Mutating an antibody against a Curtissbacteria DUF6922 protein

The target, a DUF6922 domain-containing protein from Candidatus Curtissbacteria, or possibly one domain of it: MALPSFLQSCLASYDLSKMDKNRHKETIITSVLNKGDGKDLDWLCKTYTRKEIEEVVASPQRGMWFREVLTYWQKILDIKIPRFKRELAYFNLNPNPDLYKKFFKI

The starting antibody Fv, numbered sequentially along each chain: VH: EVKLVESGGGLVQPGGSLTLSCATSGFPVGKSPMYWVRQTPEKRLEWVAYIFFGGSRKYYSDAVKGRFTISRDNAKNTLFLQMSRLKSEDTAVYYCAREQELAVYYWGQGTSVTVSS VL: DVVMTQTPLSLPVSLGDQASISCRSSQSLQNSLFGNSLHWYLQKPGQSPKLLIYKVSKRASGVPDRFSGSGSGTDFTLKISRVEAEDLGVYFCSQMDFGGNVTFGGGTKLEIK

Predicted complex (target, then binder):
């Protein structure tokens, strides 16, 4: 079934009509946890199990995570992620300073 | 030591505007989710607003949605609540607070707002 | 919206007594991501609220072990095994959902007989 249209803002570079909640689970969970609002998060928790969300956070997509966001969700989910996986997940591999400043208002 | 100190409260007429500030220390304001919670004269606690880190996620109670704006200045370690079109029902002590462990964990001392003719 | 109902509204005790305060939610607080996001606060006279117990049963920093919380779903209890003078004040329960939306109970005043 099609994804709800309200997810478009946290999946800005994607065509929601071509996405599937099962095939694109990793991308959807990652994007909602990093960029989603309360409605997106409510949908996420009704759509995926805690285990499914934990698995995505525990093996975070390379280059797809804000550092402070990943730290927050590790604490919430009580997960330990090896340092090398965390460092590969951060946007800092080739960071855009303007994007970082926008999200954290530095 | 985490400290939160609110200011900017006062007496204001209905329809008026007021901006509350919360000076924080002992943690970076931009790296914790933050709240405004108010306590009415009847001593009821009511959530007002919430801001996630990065400032991209802001949420408001239905009672204040469209009238209040939560914001922060990370360089100055300060949280704000801009209040407009104030009503008598907004009369309360306003607390700035920091989330930890999924709870409203650290609370400031509060600043009093009275909306009265 | 989740409604949090506390009983009793007032709880007179003698020092050294056990005290028990109930909090009931209008909907189950069980959440697949957060679990039961049920918290307890104490507001002493003239002070701001302070967190006592979070996530049903976990004591906040500096909270004595005479405070304990229990419950699940819709029914939750805060117990004080031996009430001390510093425990007097108003106790609030709360729940949190996504977006930081927090709903508080109406409060229970713990006071000396």
């Amino acid at each position: 079934m099609a994804l709800p249209s309200f997810l478009q803002s946290c999946l800005a570079s994607y065509d929601l009509s071509k996405m599937d909640k099962n095939r694109h689970k990793e991308t959807i969970i990652t994007s909602v946890l990093n960029k989603g609002d309360g409605k997106d998060l409510d949908w996420l928790c009704k759509t995926y199990t805690r285990k499914e969300i934990e698995e995505v956070v525990a093996s975070p997509q390379r280059g797809m995570w804000f550092r402070e966001v990943l730290t927050y969700w590790q604490k919430i989910l009580d997960i330990k992620i090896p340092r090398f996986k965390r460092e590969l997940a951060y946007f800092n591999l080739n960071p855009n300073p303007d994007l970082y400043k926008k999200f954290f208002k530095i | 030591e985490v400290k939160l100190v609110e200011s900017g409260g006062g007496l204001v007429q209905p329809g008026g505007s007021l901006t509350l500030s919360c000076a924080t220390s002992g943690f970076p304001v931009g790296k914790s989710p933050m709240y405004w919670v108010r306590q009415t004269p009847e001593k009821r606690l009511e959530w007002v607003a919430y801001i996630f880190f990065g400032g991209s996620r802001k949420y408001y109670s239905d009672a204040v949605k469209g009238r209040f704006t939560i914001s922060r200045d990370n360089a100055k370690n300060t949280l704000f609540l801009q209040m407009s079109r104030l009503k008598s029902e907004d009369t309360a002590v306003y607390y700035c607070a920091r989330e930890q462990e999924l709870a409203v964990y650290y609370w400031g001392q509060g600043t009093s707002v009275t909306v009265s003719s | 919206d989740v409604v949090m109902t506390q009983t009793p509204l007032s709880l007179p005790v003698s020092l050294g007594d056990q005290a028990s305060i109930s909090c009931r939610s209008s909907q189950s607080l069980q959440n697949s991501l957060f679990g039961n996001s049920l918290h307890w606060y104490l507001q002493k006279p003239g002070q701001s609220p302070k967190l006592l117990i979070y996530k049903v049963s976990k004591r906040a920093s500096g909270v004595p072990d005479r405070f304990s919380g229990s419950g699940s779903g819709t029914d939750f209890t805060l117990k004080i095994s031996r009430v001390e003078a510093e425990d007097l004040g108003v106790y609030f329960c709360s729940q949190m959902d996504f977006g930081g939306n927090v709903t508080f109970g109406g409060g229970t005043k713990l006071e000396i007989k």

The target site is mostly helical, including L41, C45, R50 and I53 and the stretch from E68 to L77, with loop residues such as G36, D37 and F66 alongside. All structures and binding effects here are computed, and none is measured. Each variant is made from the best design so far, the incumbent, and compared with it.

What comes of heavy-chain R57K with light-chain L33F/F98S? R57, in CDR-H2, touches target G36 and D37. L33, in CDR-L1, lies against target C45, I53, W73 and L77, while F98, in CDR-L3, meets target L41, D42 and C45.

Prediction: The variant is predicted to bind worse. It cannot be placed reliably on the target, and no single mutation can be blamed.

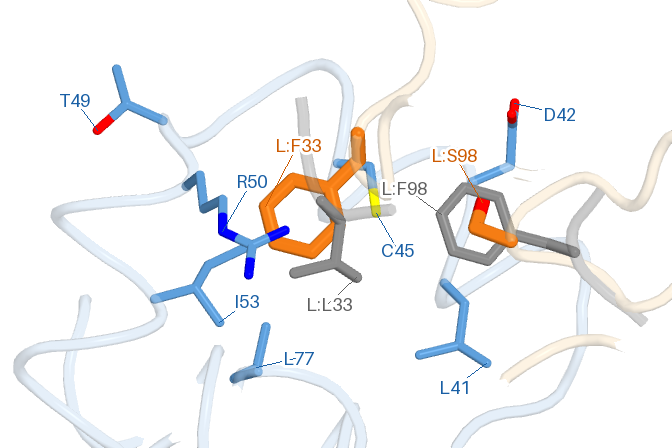
Light-chain L33F/F98S near target L41, C45 and I53, with old side chains gray, new ones orange and target residues blue. Here and below, any dashes link polar atoms that lie close in one sampled model; some don't hold up in repeat predictions, and the text doesn't count them.

How does heavy-chain F53R/Y59H with light-chain G99T fare? In CDR-H2, F53 rests against target E68, V69, Y72 and F104, and Y59 hydrogen-bonds to the target G38 backbone. G99, in CDR-L3, grazes G38.

Prediction: This combination is computed to be unfavorable. Its pose is uncertain, though a charge at the partly hydrophobic position 53 is one possible cost.

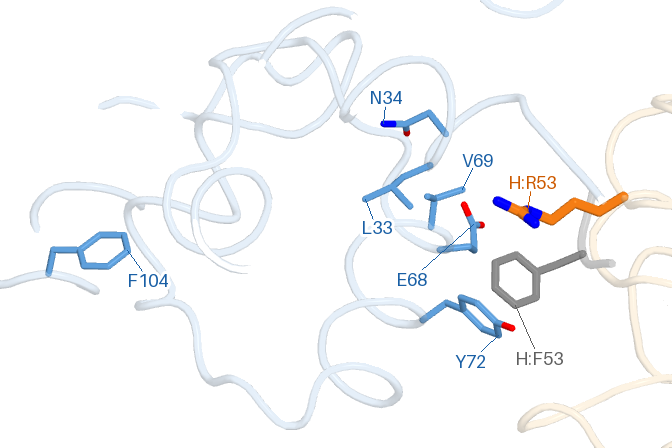
Heavy-chain F53R beside target E68, V69, Y72 and F104.

What about heavy-chain G30I/F53Y/S56D? F53 has the contacts just described, whereas G30 in CDR-H1 and S56 in CDR-H2 have no lasting ones.

Prediction: Together these mutations are predicted to be harmful. No dependable structure emerges to show why.

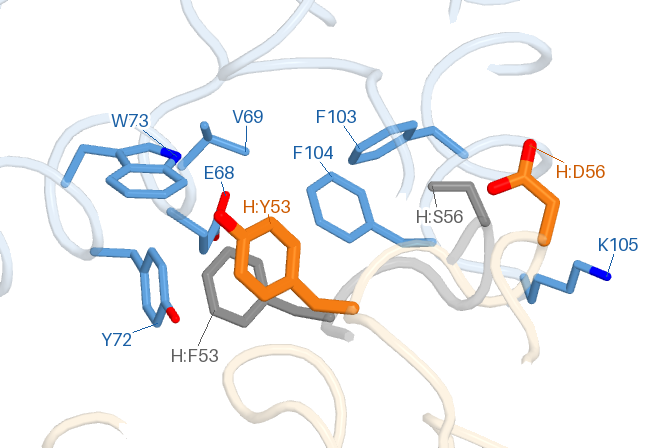
Heavy-chain F53Y/S56D near target E68, Y72 and F104.

What does light-chain L33E do? The leucine sits among target C45, I53, W73 and L77, and its backbone hydrogen-bonds to target R50.

Prediction: Glutamate is predicted to bind worse. The pose is unresolved, but a carboxylate probably pays heavily for giving up water among such hydrophobic neighbors.

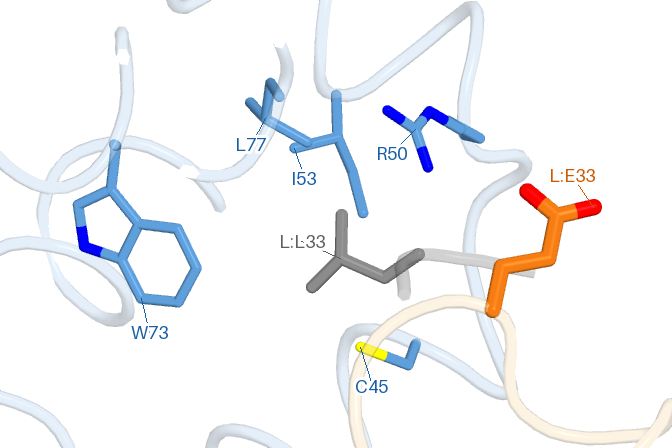
Light-chain L33E among target C45, R50, I53, W73 and L77.

What happens with heavy-chain Y59F? It removes the hydroxyl from the tyrosine that hydrogen-bonds to the target G38 backbone.

Prediction: The mutation is predicted to be harmless, with no gain, so the incumbent stays. The hydroxyl may be dispensable, although an uncertain pose leaves that tentative.

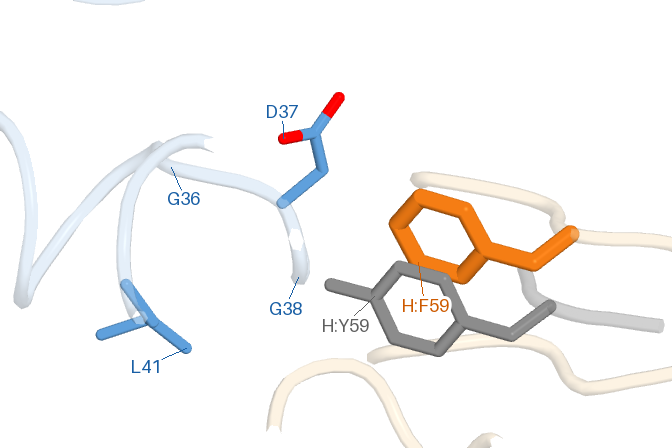
Heavy-chain Y59F near target G36, D37 and G38.

How does heavy-chain Y50M/F52Y/F53Y compare? Of these CDR-H2 aromatics, only F53 steadily touches the target, around Y72.

Prediction: The set is computed to be unfavorable and yields no trustworthy pose. Both variants containing F53Y fare worse, but neither isolates it.

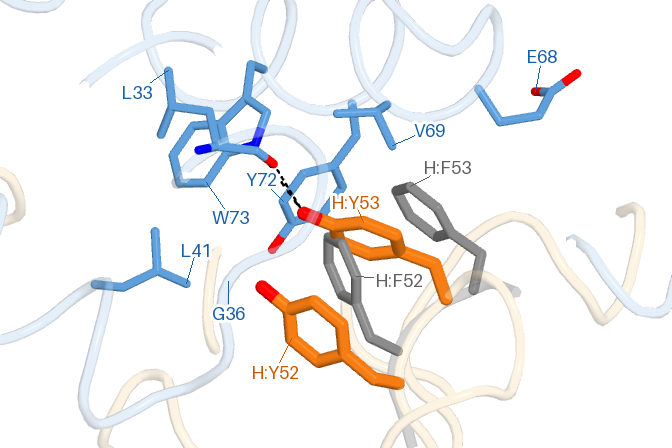
Heavy-chain F52Y/F53Y near target E68, V69 and Y72.

What is the effect of light-chain F98Y? It adds a hydroxyl to the ring lying against target L41, D42 and C45.

Prediction: Predicted binding is about the same, and the mutation is not kept. Retaining the ring may be enough, but the model cannot settle where it sits.

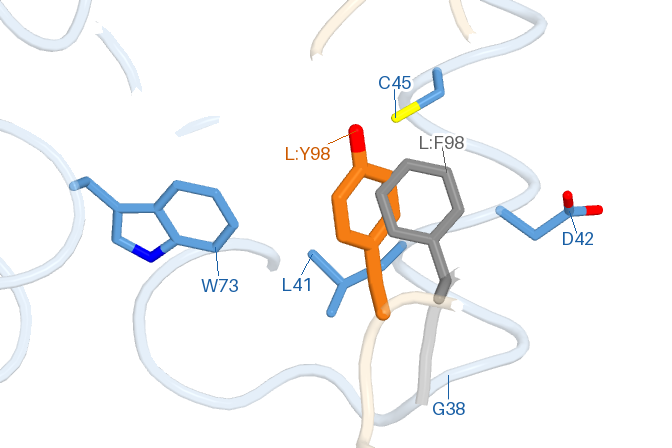
Light-chain F98Y beside target L41, D42 and C45.

What follows from light-chain S32R? This CDR-L1 serine hydrogen-bonds to the target C45 backbone.

Prediction: The swap is computed to be neutral and is set aside. Arginine only brushes C45, and light-chain L33 loses target L77, so the longer side chain seems to add nothing useful.

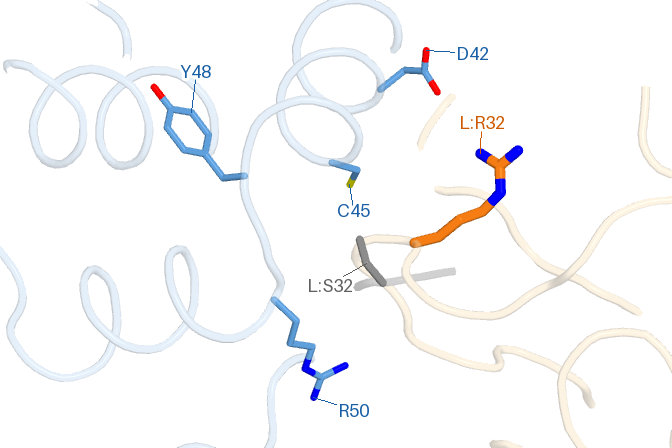
Light-chain S32R near target D42, C45 and R50.

And heavy-chain L102F? The leucine, in CDR-H3, leans on target I76.

Prediction: Phenylalanine is predicted to be harmless but no better, so the starting design remains the incumbent. The ring just skims target Y72 and I76, apparently making little use of its extra surface.

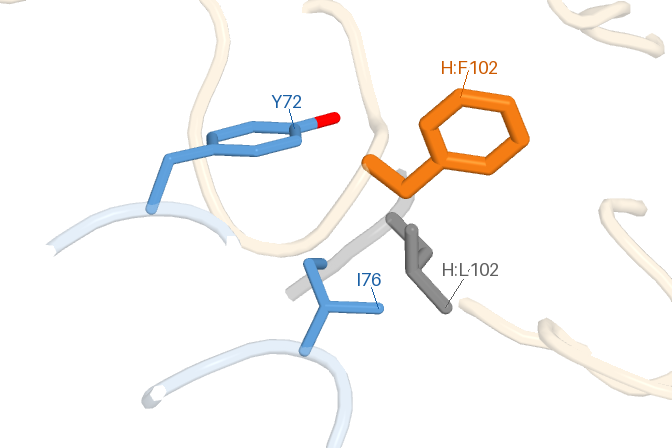
Heavy-chain L102F beside target Y72 and I76.

What does heavy-chain R57N with light-chain S32L/M96S bring? R57 touches target D37 and hydrogen-bonds to the G36 backbone, S32 bonds to the target C45 backbone, and M96 in CDR-L3 has no regular partner.

Prediction: This variant is predicted to bind better and becomes the incumbent. Heavy-chain N57 hydrogen-bonds to the backbone of target K35 and G36. Light-chain L32 lies against target C45 and R50, its backbone bonding to R50, while S96 stays out of contact. Light-chain L33 and F34 gain target L41, and F98 trades target D42 and C45 for D37. An amide suits exposed backbone and leucine extends the hydrophobic contact, but the credit cannot be divided.

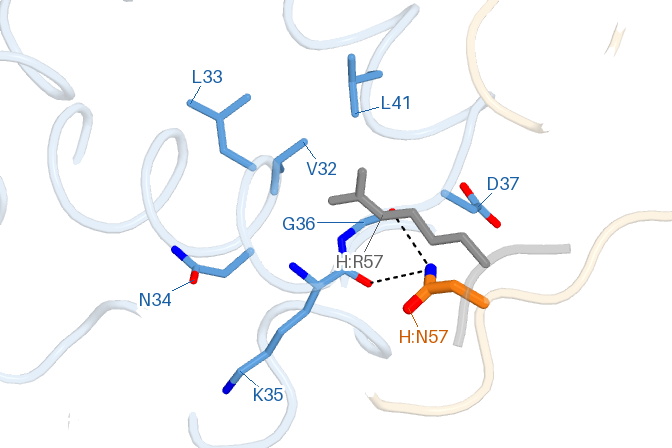
Heavy-chain R57N beside target K35, G36 and D37.

How does heavy-chain F53L turn out? In the incumbent, the ring touches target E68, V69 and Y72.

Prediction: The mutation is predicted to be helpful and is carried forward. Leucine keeps E68 and Y72 but no longer reaches V69. A smaller hydrophobic side chain may fit more comfortably, though the contacts alone do not explain the gain.

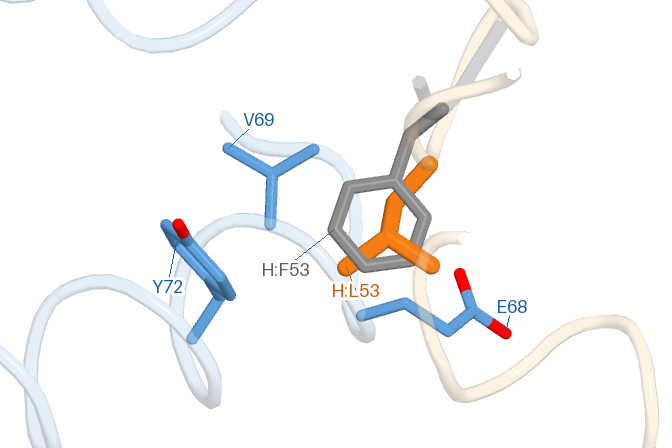
Heavy-chain F53L beside target E68, V69 and Y72.

What comes of light-chain L33K? The leucine now nestles among target L41, C45, I53 and W73, with its backbone bonded to R50.

Prediction: Lysine is predicted to bind far worse. It forms a salt bridge with target D42 and retains C45 and the R50 bond, but leaves L41, I53 and W73. The pose shifts, heavy-chain Y59 loses its hold on the target, and light-chain L32 loses its R50 hydrogen bond. New heavy-chain contacts elsewhere do not compensate. Taken with L33E, this suggests that the patch disfavors either charge.

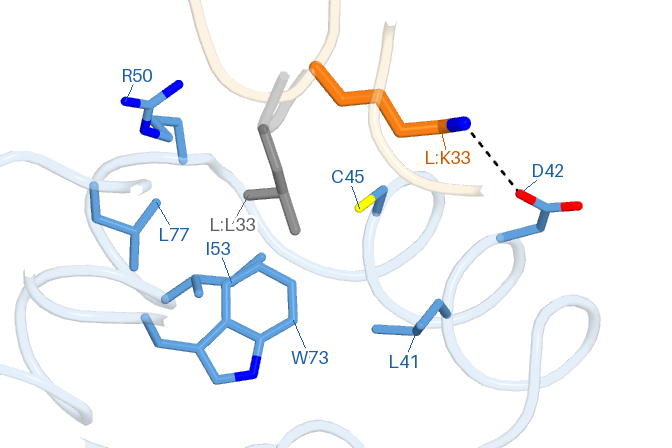
Light-chain L33K among target L41, D42, C45, I53 and W73.

What about heavy-chain Y59N? In the incumbent, the tyrosine rests on target D37 and hydrogen-bonds to the G36 backbone.

Prediction: Asparagine is computed to be unfavorable. It makes no lasting target contact, and the bond from light-chain L32 to target R50 disappears. Since phenylalanine was tolerated in the starting design, the ring's reach probably matters more than hydrogen-bonding ability.

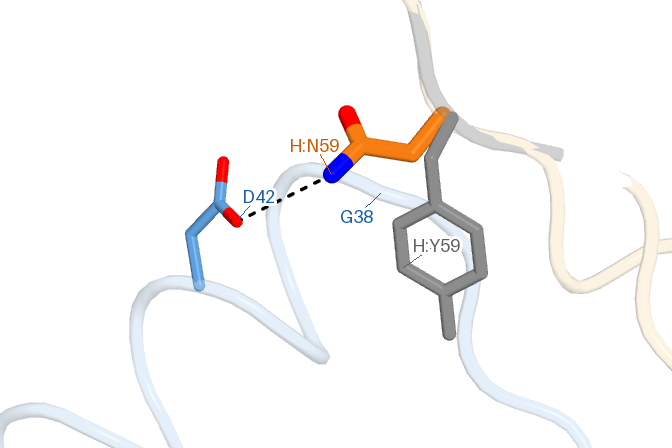
Heavy-chain Y59N near target G38 and D42, with the old binder laid onto the new pose.

What does heavy-chain G55N do? This CDR-H2 glycine only grazes target F66.

Prediction: The mutation is computed to be favorable and joins the incumbent. Asparagine settles against F66, plausibly supplying contact surface that glycine lacks.

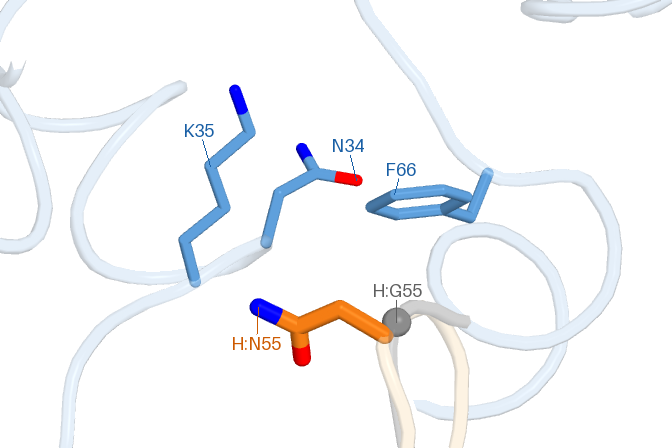
Heavy-chain G55N near target N34, K35 and F66.

How does heavy-chain K31Q/L53I with light-chain L32R fare? K31, in CDR-H1, has by now no steady partner. L53 touches target E68 and Y72, and L32 lies against target C45 and R50 with a backbone bond to R50.

Prediction: The variant is predicted to bind far worse. Q31 makes no steady contact, I53 adds target V69, and heavy-chain E99 gains packing with target Y72. R32, however, merely skims C45 and R50 and lacks the hydrogen bond. Arginine matched serine here earlier, so giving up leucine's contacts may be the cost, but the other mutations could contribute.

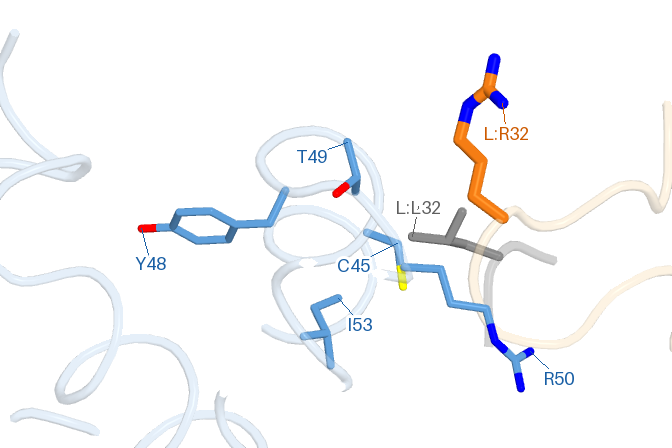
Light-chain L32R near target C45, R50 and I53.

What happens with heavy-chain Q100D? This CDR-H3 glutamine has no lasting contact with the target.

Prediction: Aspartate is predicted to bind better and is kept. It forms a salt bridge with target K75, while heavy-chain E101 comes against K75 and E99 against target Y72. Light-chain F98 loses target W73. Pairing with the lysine likely draws CDR-H3 closer to this helix.

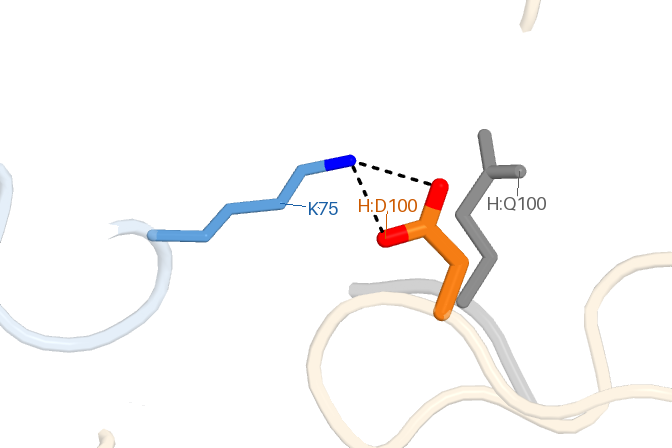
Heavy-chain Q100D beside target K75.

The best design overall carries heavy-chain F53L/G55N/R57N/Q100D and light-chain S32L/M96S. It is predicted to bind far better than the start, with a confidently modelled interface.

Its sequence: VH: EVKLVESGGGLVQPGGSLTLSCATSGFPVGKSPMYWVRQTPEKRLEWVAYIFLGNSNKYYSDAVKGRFTISRDNAKNTLFLQMSRLKSEDTAVYYCAREDELAVYYWGQGTSVTVSS VL: DVVMTQTPLSLPVSLGDQASISCRSSQSLQNLLFGNSLHWYLQKPGQSPKLLIYKVSKRASGVPDRFSGSGSGTDFTLKISRVEAEDLGVYFCSQSDFGGNVTFGGGTKLEIK

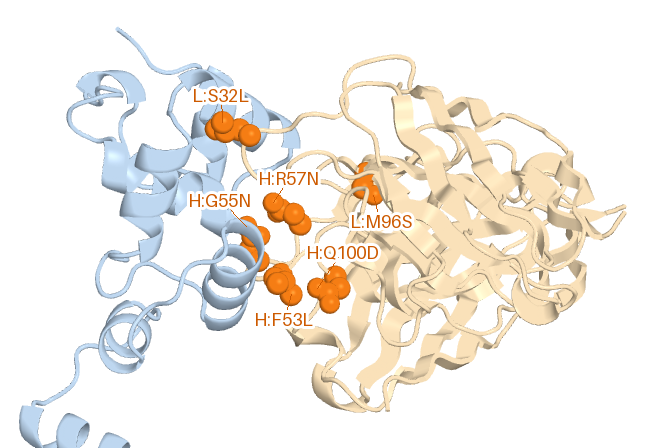
The final complex, with the target pale blue, the binder pale orange and side chains that differ from the start as orange spheres.

What does this target want from a binder? The predictions favor hydrophobic side chains at light-chain 32 to 34, above all L33, covering target L41, C45, I53, W73 and I76, with backbone hydrogen bonds to R50. Light-chain F98 adds a ring against target D37 and L41.

On the heavy chain, P33, F52, L53 and E99 surround target Y72, with leucine favored over phenylalanine at 53. Aspartate at 100 pairs with target K75, and an aromatic ring at 59 reaches target D37. Asparagine is favored at 55, although its contact with target F66 is not evident in the final model. It also fits at 57, against the target K35 and G36 backbone, but was never tested alone there.

The predictions argue against either charge at light-chain 33, even with a salt bridge on offer, and against a short polar residue at heavy-chain 59. Less certainly, they disfavor exchanging light-chain L32 for arginine.